The starting design was a nanobody set against the addiction module toxin RelE from Acidobacteriota.

Target sequence: MPPPLKPVIWLGDSLRELKTFPAAVQDEMGFAIYLAQCRQKHVSAKPLKGLGAGVLEVVSDHRAGTFRAVYTVRFADRVYVLHAFQKKSETGVATPKADIDLIAQRLKQAAALNAQKG

Starting design: QVQLVESGGGSVQAGGSLRLSCAASGNLRSFNALGWFRQAPGKEREGVAALVTRVGSTYYADSVKGRFTVSLDNAKNTVYLQMNSLKPEDTALYYCAAAKGFFPGDILDPENYDYWGQGTQVTVSA

All structures and binding effects here were computed, not measured in a laboratory.

The binder's CDR2 gathered Val52, Val55 and Tyr59 around target Tyr34, while its Arg54 lay against target Phe31 and formed a salt bridge with Glu28. In CDR3, Phe103, Pro104 and Ile107 met hydrophobic side chains, and the Gly105 backbone hydrogen-bonded to target Gln37. CDR1 added a hydrogen bond from Asn32 to target Asp27. Each step applied swaps to the template, meaning the best design so far.

The first step was V52A+F103M. Binder Val52 had rested on target Tyr34, and Phe103 on target Trp10 and Leu15. Following these swaps, the binder was predicted to bind far more weakly. No reliable pose emerged; lost hydrophobic packing at either site may have been responsible.

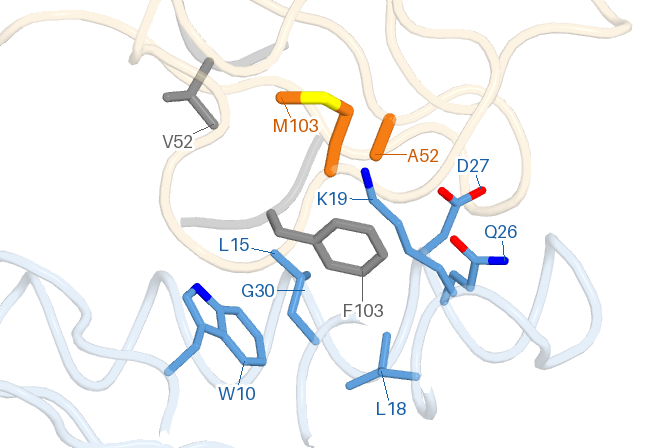
V52A+F103M is shown near target Trp10 and Leu15, with old side chains gray, new ones orange and target residues blue. These views use one predicted model apiece and draw its polar contacts as dashes; the text counts only contacts that most of the models share.

R54H+S57G replaced the arginine that met target Glu28 and Phe31, and a serine that grazed target Tyr34. Predicted binding deteriorated sharply. The binder's placement was uncertain, but histidine, shorter and mostly neutral, would probably struggle to preserve the salt bridge.

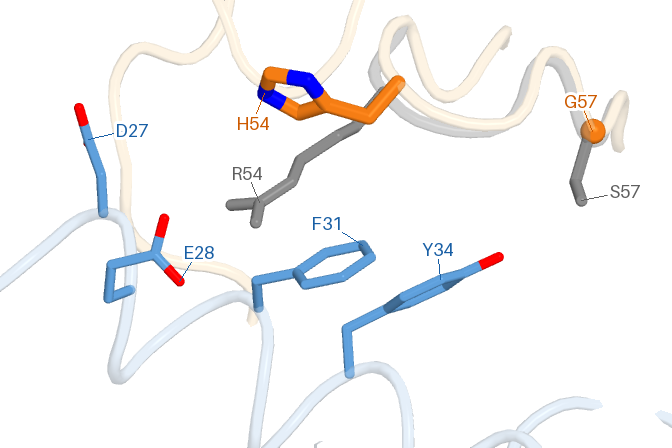
R54H+S57G is laid onto the earlier pose beside target Glu28, Phe31 and Tyr34.

In R29S+P104W, binder Arg29 had lacked a stable partner, and Pro104 had touched target Ile33. The target was expected to be bound better than by the template, and both swaps were carried forward. Trp104 spread across target Trp10, Leu15, Leu18, Lys19, Gln26 and Gly30, while binder Phe102 gained target Phe31. Since Ser29 stayed unengaged, burial of the large ring was the likelier explanation.

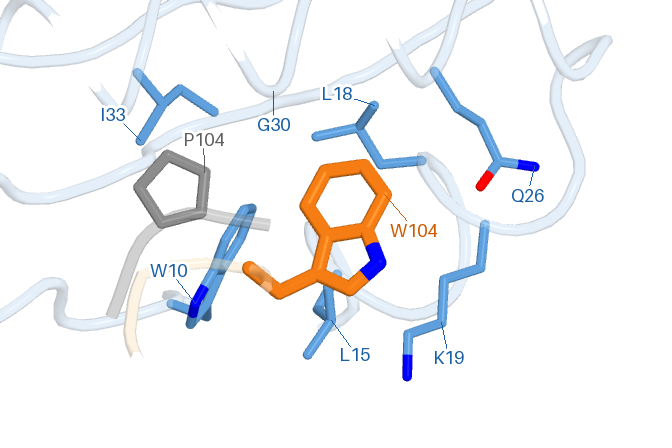
P104W is shown among target Trp10, Leu15, Leu18, Lys19 and Ile33.

S30R+F103L changed a serine outside the interface and a phenylalanine that now leaned on target Tyr34. Relative to the template, the pair made the modelled interaction weaker. Neither new residue held a lasting contact, suggesting that leucine could not replace the ring in this arrangement.

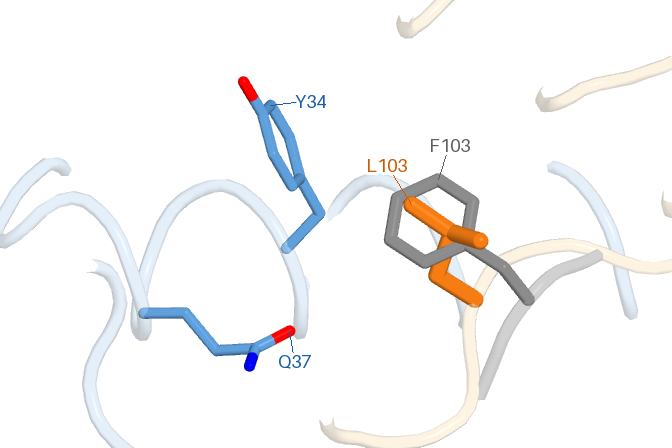
F103L is shown beside target Tyr34 and Gln37.

Next came V55E+F102Y. Both original residues had touched target Phe31 and Tyr34, and binder Phe102 also met target Gly30. Afterward, the binder was predicted to bind far more loosely. Glu55 hydrogen-bonded to target Tyr34 but left Phe31, while Tyr102 kept its predecessor's partners and added target Asp27. Putting a charge against an aromatic patch may have cost more than the hydrogen bond returned.

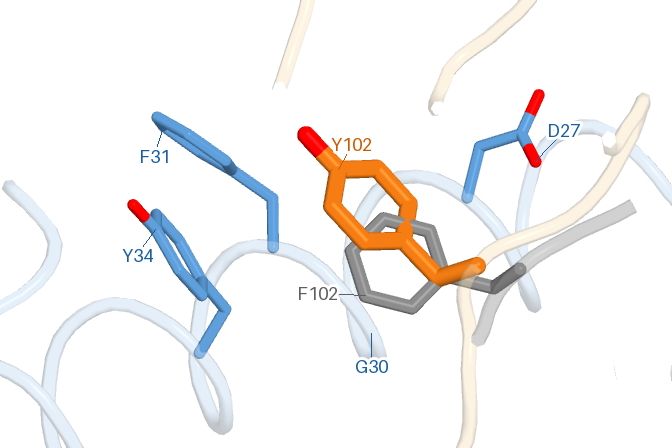
F102Y is shown with target Asp27, Gly30, Phe31 and Tyr34.

W104G+I107V replaced the tryptophan on the patch around target Leu18 and an isoleucine that by then had no consistent contact. With these swaps, the modelled binder held the target much less firmly. The pose moved, both new residues only skimmed the surface, and binder Asn32 and Phe102 lost target Asp27 and Phe31, respectively. Vacating the patch probably contributed.

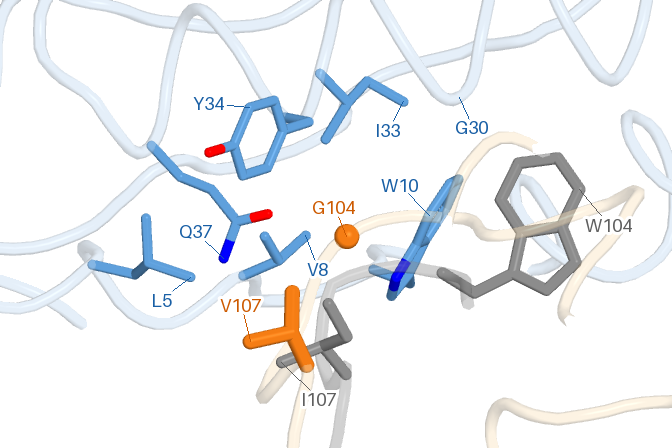
W104G+I107V is shown near target Leu5, Val8, Trp10 and Gln37.

G101R+F103L altered a glycine with no regular partner and the phenylalanine on target Tyr34. Following this step, the binder was predicted to bind more weakly. Arg101 reached target Gln26, but Leu103 merely brushed target Gly30, Tyr34 and Gln37. As with the earlier F103L step, lost aromatic packing was a plausible cause.

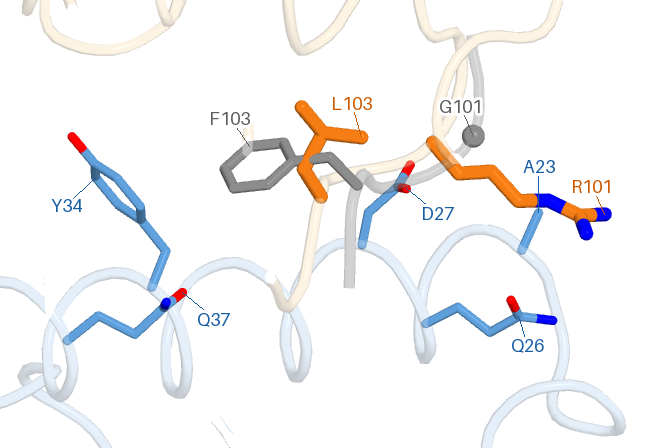
G101R+F103L is shown with target Gln26, Asp27, Tyr34 and Gln37.

G101R+W104G changed that same glycine together with the tryptophan covering target Leu15, Leu18 and their neighbours. Computed binding improved, and this became the template. In a shifted pose, Arg101 lay along target Ala23 and Gln26 and formed a salt bridge with Asp27. Gly104 made only glancing contact, but binder Phe103 moved onto target Leu15, Leu18 and Lys19. Binder Asn32 lost its hydrogen bond, and Phe102 left target Gly30 and Phe31. The salt bridge and refilled patch apparently outweighed those losses, although each swap had earlier been part of a losing pair.

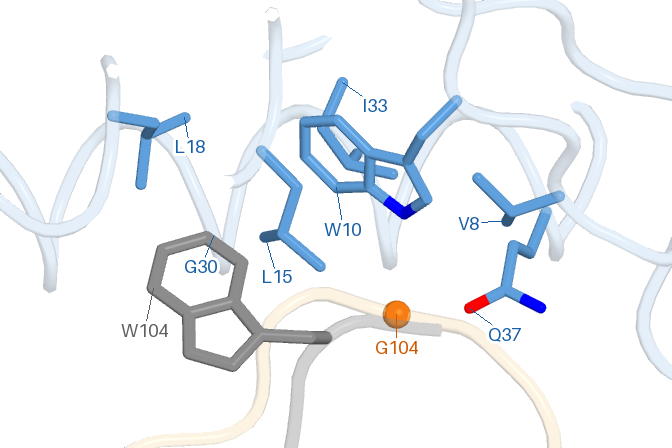
W104G is shown near target Trp10, Leu15, Leu18 and Ile33.

R54L+R101Y exchanged the arginine on target Phe31 and the one paired with target Asp27. The target was expected to be bound far worse than by the template. No dependable pose was found, but removing positive charges beside the acidic target residues Asp27 and Glu28 offered a reasonable explanation.

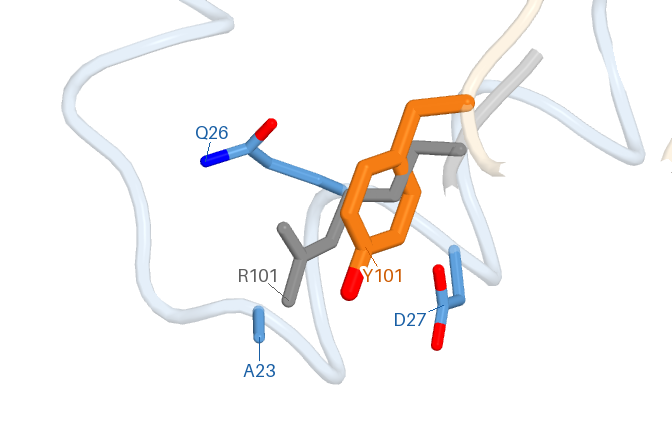
R101Y is shown beside target Ala23, Gln26 and Asp27.

Before S57A+Y59E+G104A, binder Ser57 and Tyr59 had hydrogen-bonded to target Tyr34, with Tyr59 also lying against it and target Leu5. Binder Gly104 had sat lightly near target Ile33. The swaps made the predicted interaction much weaker than the template's. The pose was unresolved, so disruption around target Tyr34 could only be suspected.

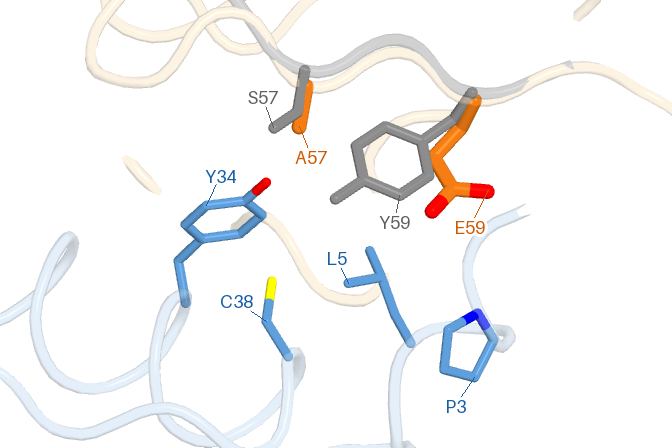
S57A+Y59E is laid onto the earlier pose near target Leu5 and Tyr34.

V55M+G105L+I107F involved the valine on target Phe31 and Tyr34, the glycine bonded to target Gln37, and the isoleucine now on target Leu5. After this step, much looser binding was predicted. Met55 added target Leu35 and Phe107 added target Tyr34, but Leu105 lacked the backbone hydrogen bond, and binder Tyr59 lost its packing against Tyr34. The extra bulk may have displaced better interactions.

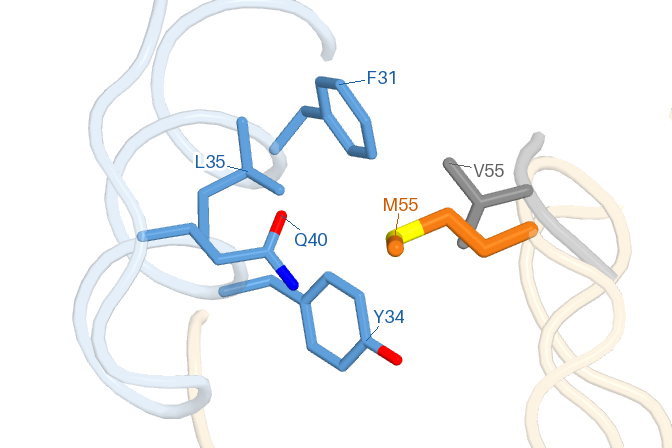
V55M is shown with target Phe31, Tyr34 and Leu35.

In F31N+N32S, the binder's own Phe31 had no settled contact, and its Asn32 only grazed target Asp27. With these swaps, the modelled binder held the target about as firmly, and the template stayed. Asn31 met target Asp27 and Phe31, hydrogen-bonding to the former's backbone. Binder Ser29 also bonded to Asp27, while Ser32 was unengaged. These polar contacts perhaps only repaid the cost of displacing water.

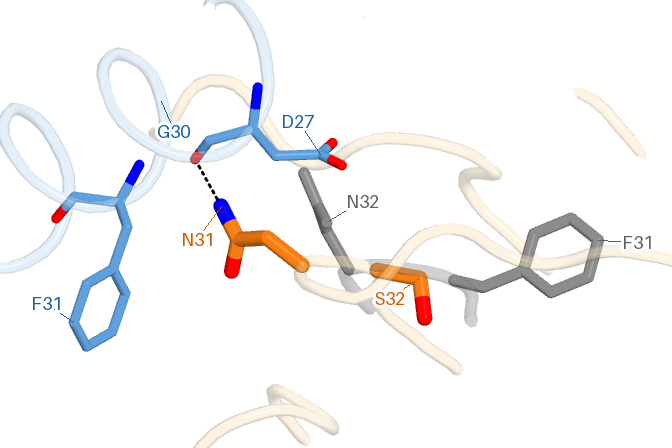
F31N+N32S is shown near target Asp27 and Phe31, with the old binder laid onto the new pose.

S30R+P110K changed two binder residues without persistent target contacts. Following it, the binder was predicted to bind about as strongly as before, and neither swap was kept. Both new side chains remained unengaged, suggesting that positive charge offered little without a partner.

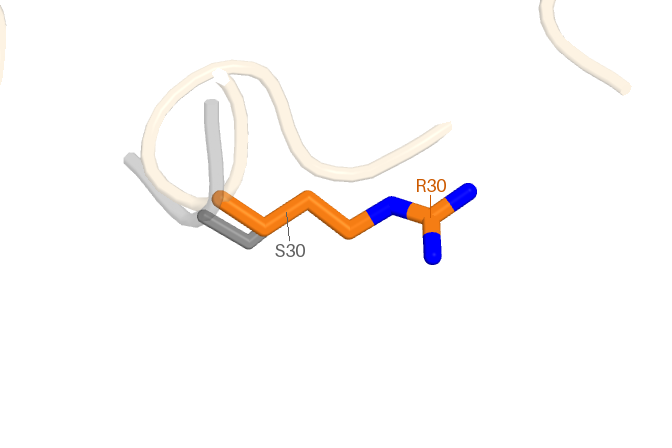
S30R is shown with no target residue close enough to draw.

F31N+A33V+F103L combined two CDR1 positions lacking stable contacts with the phenylalanine now on target Trp10, Leu15, Leu18, Lys19 and Gln26. Predicted binding improved, and all three swaps were kept. Leu103 retained target Leu18, Lys19 and Gln26, while Asn31 and Val33 found no lasting partners. The contacts did not explain the gain. Leucine may have suited this patch better than its earlier site by target Tyr34, or the CDR1 swaps may have helped shape the loops.

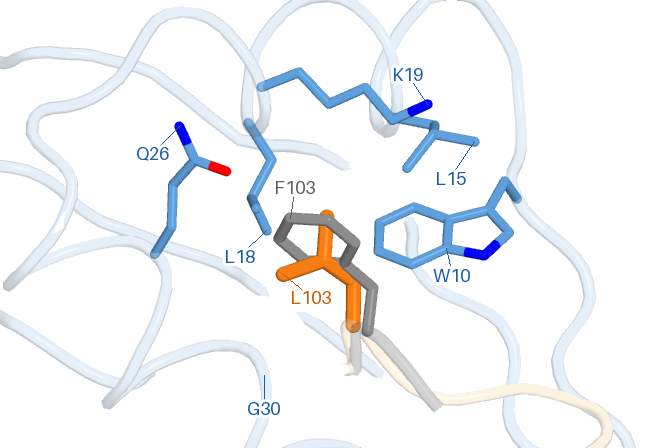
F103L is shown among target Trp10, Leu15, Leu18, Lys19 and Gln26.

S57W+Y59L+G104E replaced a serine brushing target Tyr34, the tyrosine on target Leu5 and Tyr34, and a glycine skimming target Val8 and Ile33. The target was expected to be bound far worse than by the template. No trustworthy pose resulted; losing the tyrosine's hydrogen bond, crowding the interface or burying a charge could each have contributed.

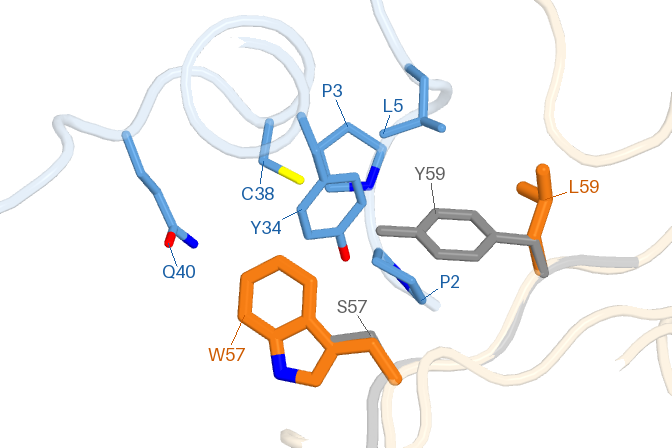
S57W+Y59L is laid onto the earlier pose near target Pro3, Leu5 and Tyr34.

The best design overall carried R29S+F31N+A33V+G101R+F103L+P104G. It was predicted to bind far better than the start, with a confidently modelled interface.

Final design: QVQLVESGGGSVQAGGSLRLSCAASGNLSSNNVLGWFRQAPGKEREGVAALVTRVGSTYYADSVKGRFTVSLDNAKNTVYLQMNSLKPEDTALYYCAAAKRFLGGDILDPENYDYWGQGTQVTVSA

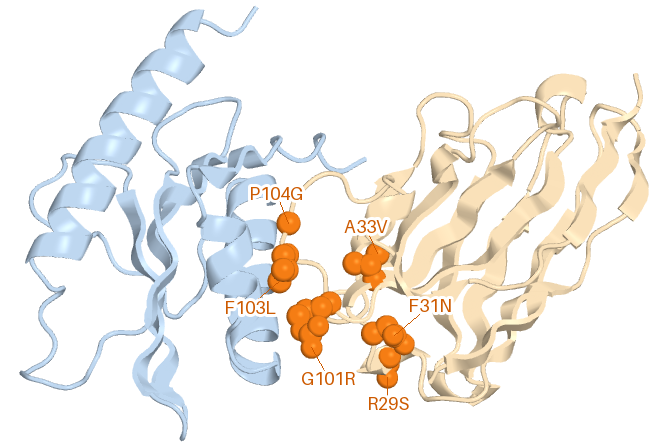
The whole final complex is shown with the target pale blue, the binder pale orange and side chains that differ from the start as orange spheres.

The predictions favored hydrophobic cover for target Phe31 and Tyr34, supplied by binder Val52, Val55, Tyr59 and Phe102, with Tyr59 adding a hydrogen bond. They favored arginines at binder positions 54 and 101, facing target Glu28 and Asp27. The patch around target Leu18 was best served by a hydrophobic CDR3 side chain: Trp104 in one pose, or phenylalanine or leucine at 103 alongside Arg101 and Gly104 in the preferred one. Binder Gly105 against target Gln37, Ile107 on target Leu5 and framework Lys65 on target Met1 completed the interface.

The predictions disfavored combinations that removed those arginines, replaced Tyr59, put glutamate against the aromatic patch, enlarged binder positions 105 and 107, or left the target's Leu18 patch empty. Because swaps always came in groups, these preferences were inferred from combinations, and those in CDR3 appeared to depend on how the loop sat.